Engineer: Here is a 68-residue minibinder for a YceI family protein from Deinococcus.

Target: MNTRVGSWMLGGLFLLSSLASAAPYKASGGQAAFDYRVIIIPVHGETAQVSAALEINPDDLASVGGTLKVNVASLKTGNSLRDEHMRGALGAAQFPDAVFTLTSVQGLGSLPEGQPVSSTVTGQFSLRGVSKTLNAPVKLTRQGNTIAVATQFKFNPHDFGVDYAGGASSIAVGVSFRLATP

Starting design: DEVPFDERDPTRFGRLFRAFSRYLAAGRYREAFRVYERLRRAPRNPEQRRKFAIVRRAYRSVRRELRQ

How does it sit?

Analyst: Mainly through its first helix. The binder's Phe17, Phe20, Ser21, Leu24 and Ala25 cover a hydrophobic stretch of the target, Val38 through Ile41. Leu24 also reaches target Ala165, and the backbone of Ala25 hydrogen-bonds to target Arg82. In the binder's N-terminal loop, Asp1 hydrogen-bonds to target Ser169 and Phe5 rests on Ile40, while Tyr29 in its second helix lies against target His85.

All structures and binding effects here are computed, and none has been tested experimentally. Each trial is compared with the reference, the best design so far.

Engineer: What does the binder mutation p.Tyr29Pro do?

Analyst: Predicted affinity is much lower. Tyr29 lies against the target's His85, and with proline there the binder has no reliable placement. Proline removes the aromatic ring and restricts the backbone of the second helix, so either could be responsible.

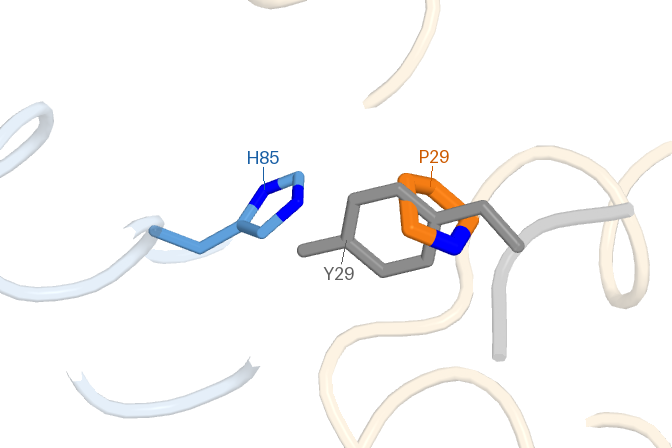
The p.Tyr29Pro site beside target His85, with the old side chain in gray, the new one in orange and target residues in blue. Only one of the repeated predictions is pictured each time, with dashes for its possible hydrogen bonds; only those that persist from model to model count as bonds in the text.

Engineer: And p.Phe20Met, in the first helix?

Analyst: It brings a large predicted loss. Phe20 presses on the target's Ile39, whereas the methionine variant has no dependable binding position. Both side chains are hydrophobic, which suggests that the broad, rigid ring supplies a fit that a flexible chain cannot.

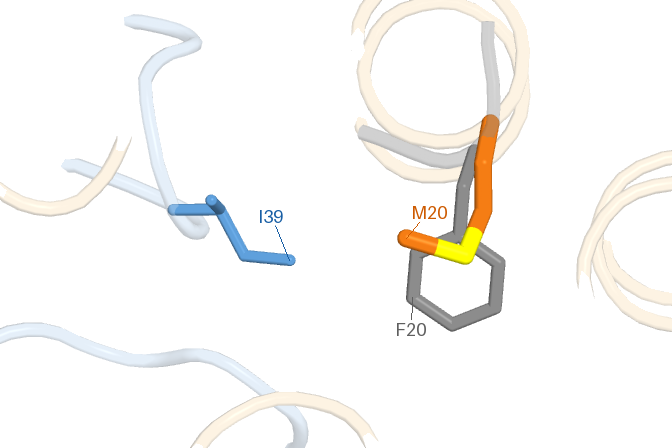
The p.Phe20Met variant overlaid on the reference pose, with target Ile39.

Engineer: What about p.Gly27Leu together with p.Ala32Leu?

Analyst: The pair is predicted to bind far worse. Gly27, in the loop after the first helix, only grazes the target's Leu81 and His85, and Ala32 in the second helix makes no lasting target contact. With both leucines, the arrangement of the complex becomes uncertain. Glycine permits turns that leucine finds difficult, but this trial cannot separate the two mutations.

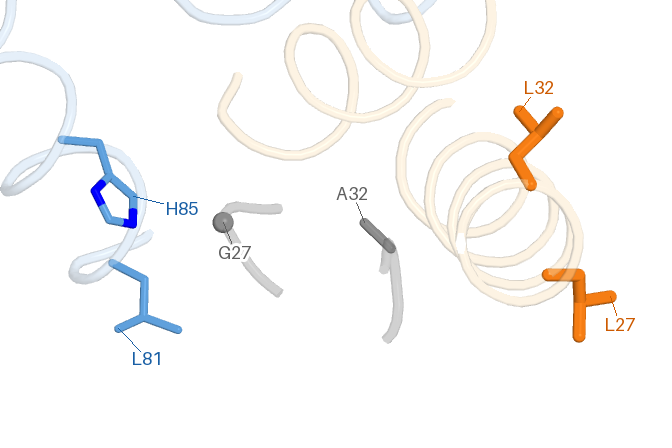
The p.Gly27Leu and p.Ala32Leu variant superimposed on the reference pose, with target Leu81 and His85.

Engineer: How does p.Arg22Asp fare?

Analyst: Predicted affinity decreases sharply. Arg22, in the first helix, just brushes the target's Ile41, yet the aspartate variant cannot be placed with confidence. So light a contact explains little. Aspartate reverses the charge and is a poorer helix former, which may unsettle the main binding helix.

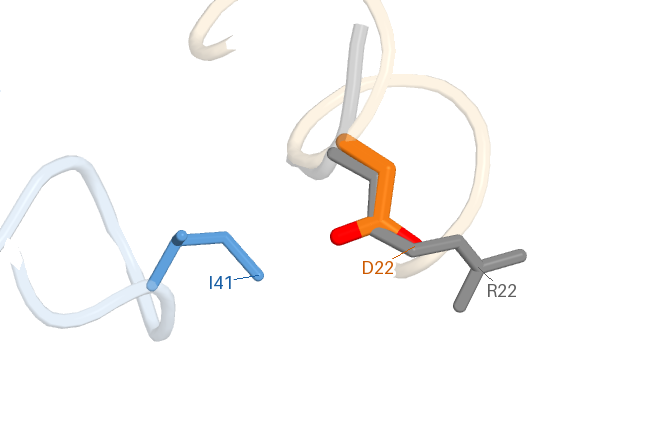
The p.Arg22Asp variant set onto the reference pose, with target Ile41.

Engineer: What happens with p.Arg8Gly?

Analyst: The predicted effect is strongly negative. Arg8 has no persistent contact with the target, so no lost contact accounts for the variant's uncertain placement. Glycine might loosen the N-terminal loop that presents the binder's Asp1 and Phe5.

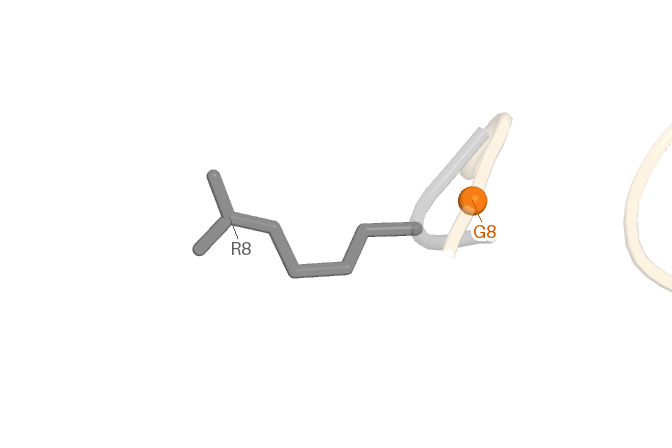
The p.Arg8Gly variant overlaid on the reference pose, with no target residue near enough to draw.

Engineer: And p.Phe17Tyr?

Analyst: Predicted affinity is far lower. Phe17 sits in the first helix against the target's Ile39 and Ile40, and tyrosine leaves no well-defined complex. The only addition is a hydroxyl, which may lack room or a hydrogen-bond partner in these nonpolar surroundings.

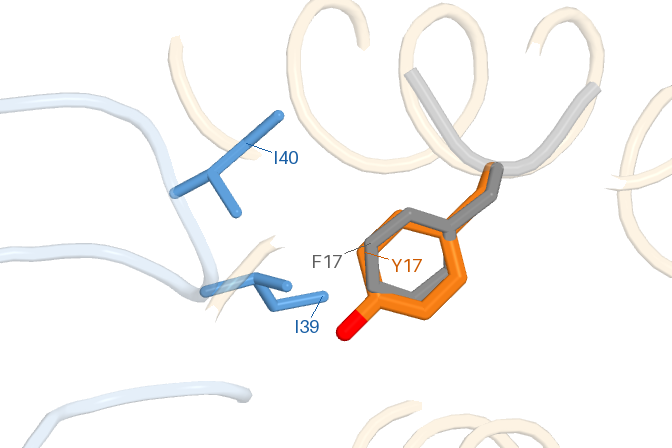
The p.Phe17Tyr variant superimposed on the reference pose, with target Ile39 and Ile40.

Engineer: What comes of p.Glu37Asp?

Analyst: A predicted gain, and this variant becomes the reference. The binder's position 37 is in the second helix, and neither residue there keeps a contact with the target. The mutation preserves the negative charge on a shorter side chain. It may act within the binder, but the contacts do not show why it helps.

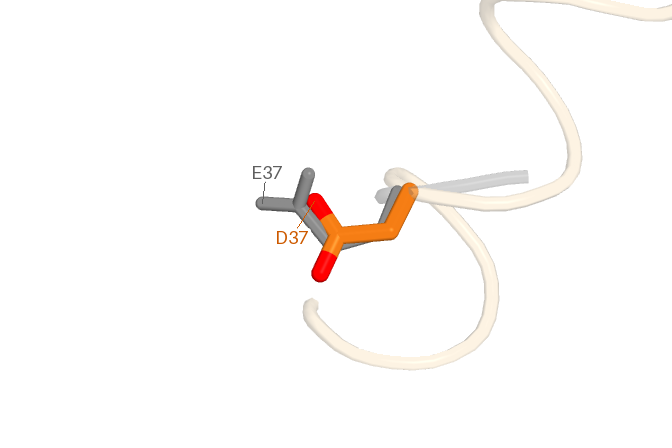
The p.Glu37Asp site, with no target residue close enough to show.

Engineer: On that new reference, what does p.Leu24Phe do?

Analyst: Predicted affinity decreases greatly. Phenylalanine still meets the target's Val38, Ile39 and Ala165, as leucine does, but Ser61 in the binder's third helix loses its contact with Ala165. The larger ring plausibly fits this spot poorly and disturbs nearby packing. Touching the same residues does not guarantee an equally good fit.

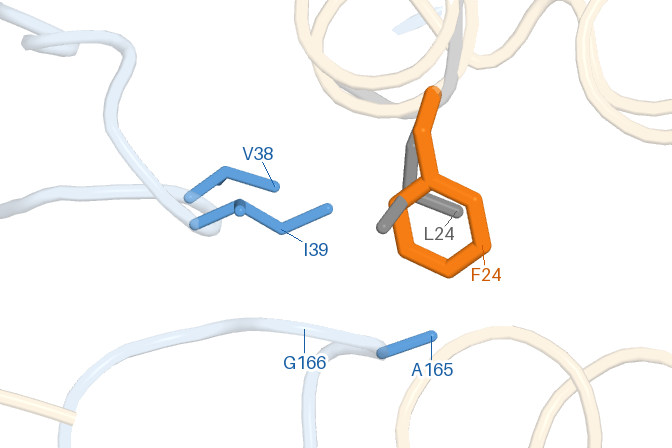
The p.Leu24Phe site among target Val38, Ile39, Ala165 and Gly166.

Engineer: What about p.Pro43Val?

Analyst: Predicted affinity is essentially unchanged, so the reference stays. This binder loop position has no regular target contact as either proline or valine. Elsewhere, the binder's Glu65 gains a hydrogen bond to target His85, with no evident net benefit.

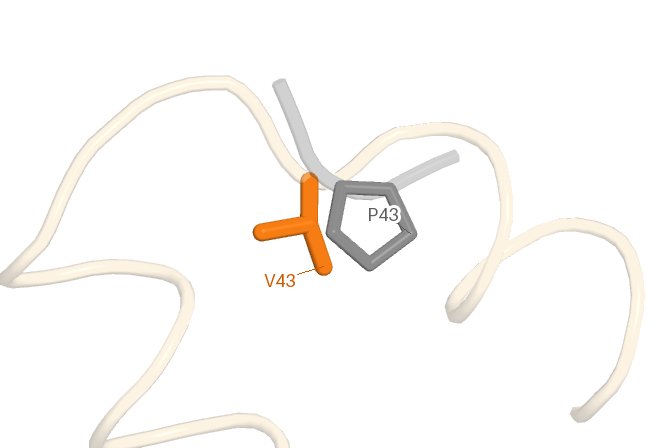
The p.Pro43Val site, with no target residue within drawing range.

Engineer: And p.Ala58Leu, in the third helix?

Analyst: That variant is predicted to bind much worse. Ala58 lightly touches the target's Ile39, Ala165 and Gly166, and with leucine no convincing binding position emerges. The gap probably accommodates a methyl group but not a longer, branched side chain.

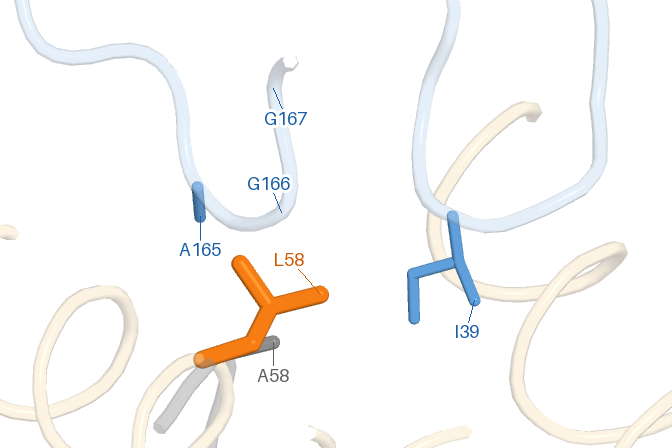
The p.Ala58Leu variant set onto the reference pose, with target Ile39, Ala165, Gly166 and Gly167.

Engineer: How does p.Glu2Tyr turn out?

Analyst: It gives a large predicted loss. Glu2, in the N-terminal loop, makes only glancing contact with the target's Arg37, and the tyrosine variant has no trustworthy placement. Losing an attraction between opposite charges could contribute, although such a faint contact leaves that explanation tentative.

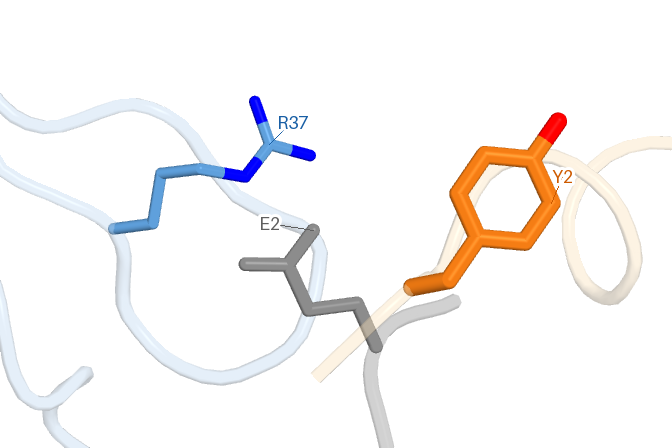
The p.Glu2Tyr site beside target Arg37.

Engineer: What is the effect of p.Leu24Arg?

Analyst: Predicted affinity is much lower. Leucine nestles against the target's Val38, Ile39 and Ala165, while arginine leaves the binder's position unresolved. Like phenylalanine, it is larger than leucine, and it also brings a charge into a nonpolar site, which likely compounds a poor fit.

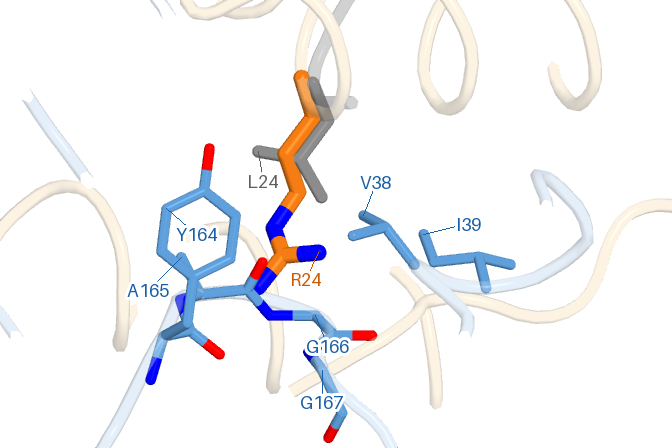
The p.Leu24Arg variant overlaid on the reference pose, with target Val38, Ile39, Tyr164, Ala165, Gly166 and Gly167.

Engineer: What about p.Ala32Leu by itself?

Analyst: Predicted affinity increases, and the mutation joins p.Glu37Asp in the reference. Neither alanine nor leucine here holds a target contact, so leucine may improve packing within the binder. The binder's Glu65 gains a hydrogen bond to target His85, but that also appears with p.Pro43Val without a benefit, so it is not a sufficient explanation. This result points to p.Gly27Leu as the likely problem in the earlier pair, though that trial lacked p.Glu37Asp.

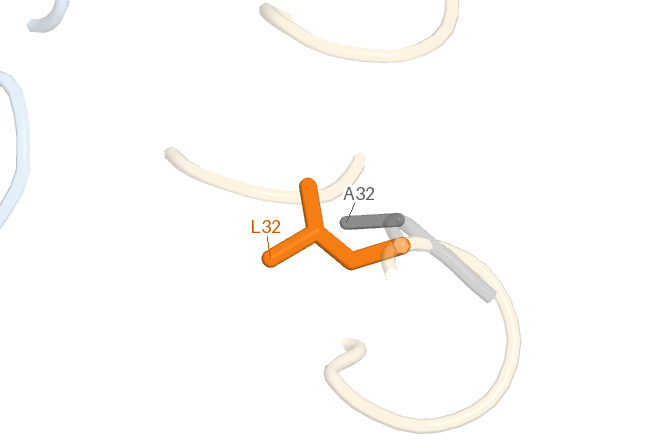
The p.Ala32Leu site, with no target residue near enough to include.

Engineer: And p.Leu24Trp?

Analyst: The predicted effect is heavily negative. Leucine's fit against the target's Val38, Ile39 and Ala165 gives way to a complex with no settled arrangement. Phenylalanine, arginine and tryptophan differ chemically but all exceed leucine in size, so limited space is the simplest shared explanation.

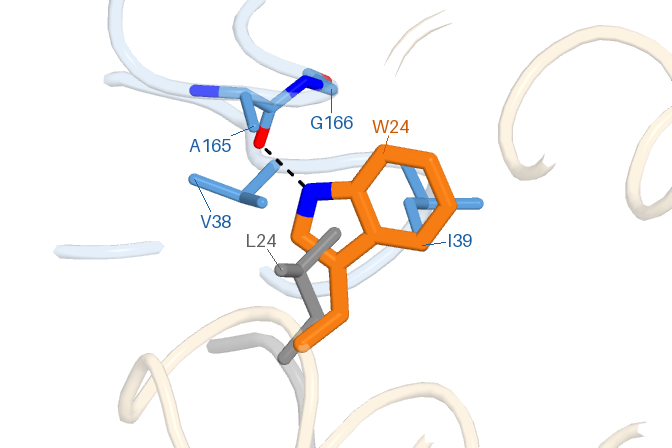
The p.Leu24Trp site with target Val38, Ile39, Ala165 and Gly166.

Engineer: What do p.Lys51Asp and p.Arg67Ala do together?

Analyst: Predicted affinity is higher, and both are carried into the reference. Position 51 is in the binder's third helix and position 67 in its tail, and neither has a sustained target contact before or after. The contact changes lie elsewhere. The binder's Asp1 gains hydrogen bonds to the target's Ser169, including its backbone, and Val3 settles against Ile39. Meanwhile, Val3 loses a backbone hydrogen bond to target Arg37, Phe5 leaves target Pro42, and Arg18 leaves target Ile40.

Both mutations make the binder less positive, and its N-terminal loop appears to adjust. The contacts do not reveal a link between these changes, and neither mutation can be credited alone.

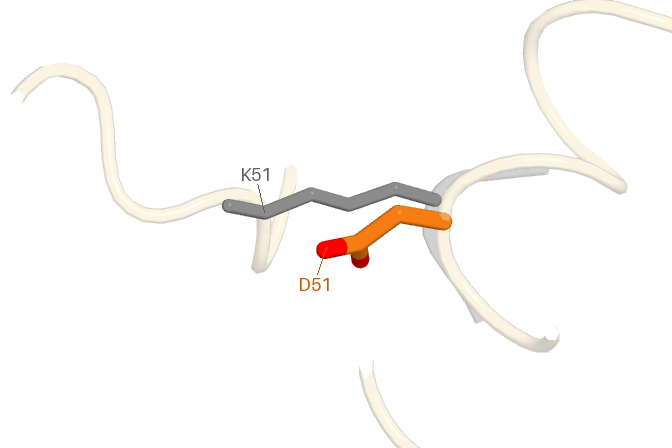
The p.Lys51Asp site, with no target residue close enough to draw.

Engineer: Which design is best overall?

Analyst: The one carrying p.Ala32Leu, p.Glu37Asp, p.Lys51Asp and p.Arg67Ala. It is predicted to bind far better than the start, with a confidently modeled interface, although none of the mutated residues steadily touches the target.

Final design: DEVPFDERDPTRFGRLFRAFSRYLAAGRYRELFRVYDRLRRAPRNPEQRRDFAIVRRAYRSVRRELAQ

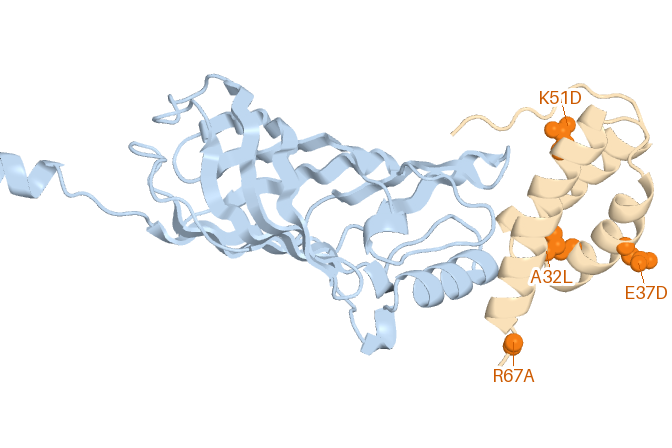
The whole final complex, with the target pale blue, the binder pale orange and side chains that differ from the start as orange spheres.

Engineer: So what does this target want from a binder?

Analyst: The predictions favor a closely fitted, mostly nonpolar surface over its Val38, Ile39, Ile40 and Ile41. On the binder, that means phenylalanine at 17 and 20, leucine at 24, and small residues at 21 and 25, where the backbone bonds to target Arg82. Val3, Phe5 and Glu7 add cover around the target's Ile39 and Ile40. At the edges, binder Asp1 hydrogen-bonds to Ser169, Ser61 meets Ala165, and Tyr29 and Glu65 offer His85 a ring and a hydrogen-bond partner.

The predictions argue against extra bulk at binder positions 24 and 58, and probably 27, as well as tyrosine at 17, methionine at 20 and proline at 29. Glu2, Arg8 and Arg22 also look worth keeping despite little or no target contact. They favor preserving the contact face and seeking gains in the supporting structure, one tested against the other, since a position away from the target can still help or harm.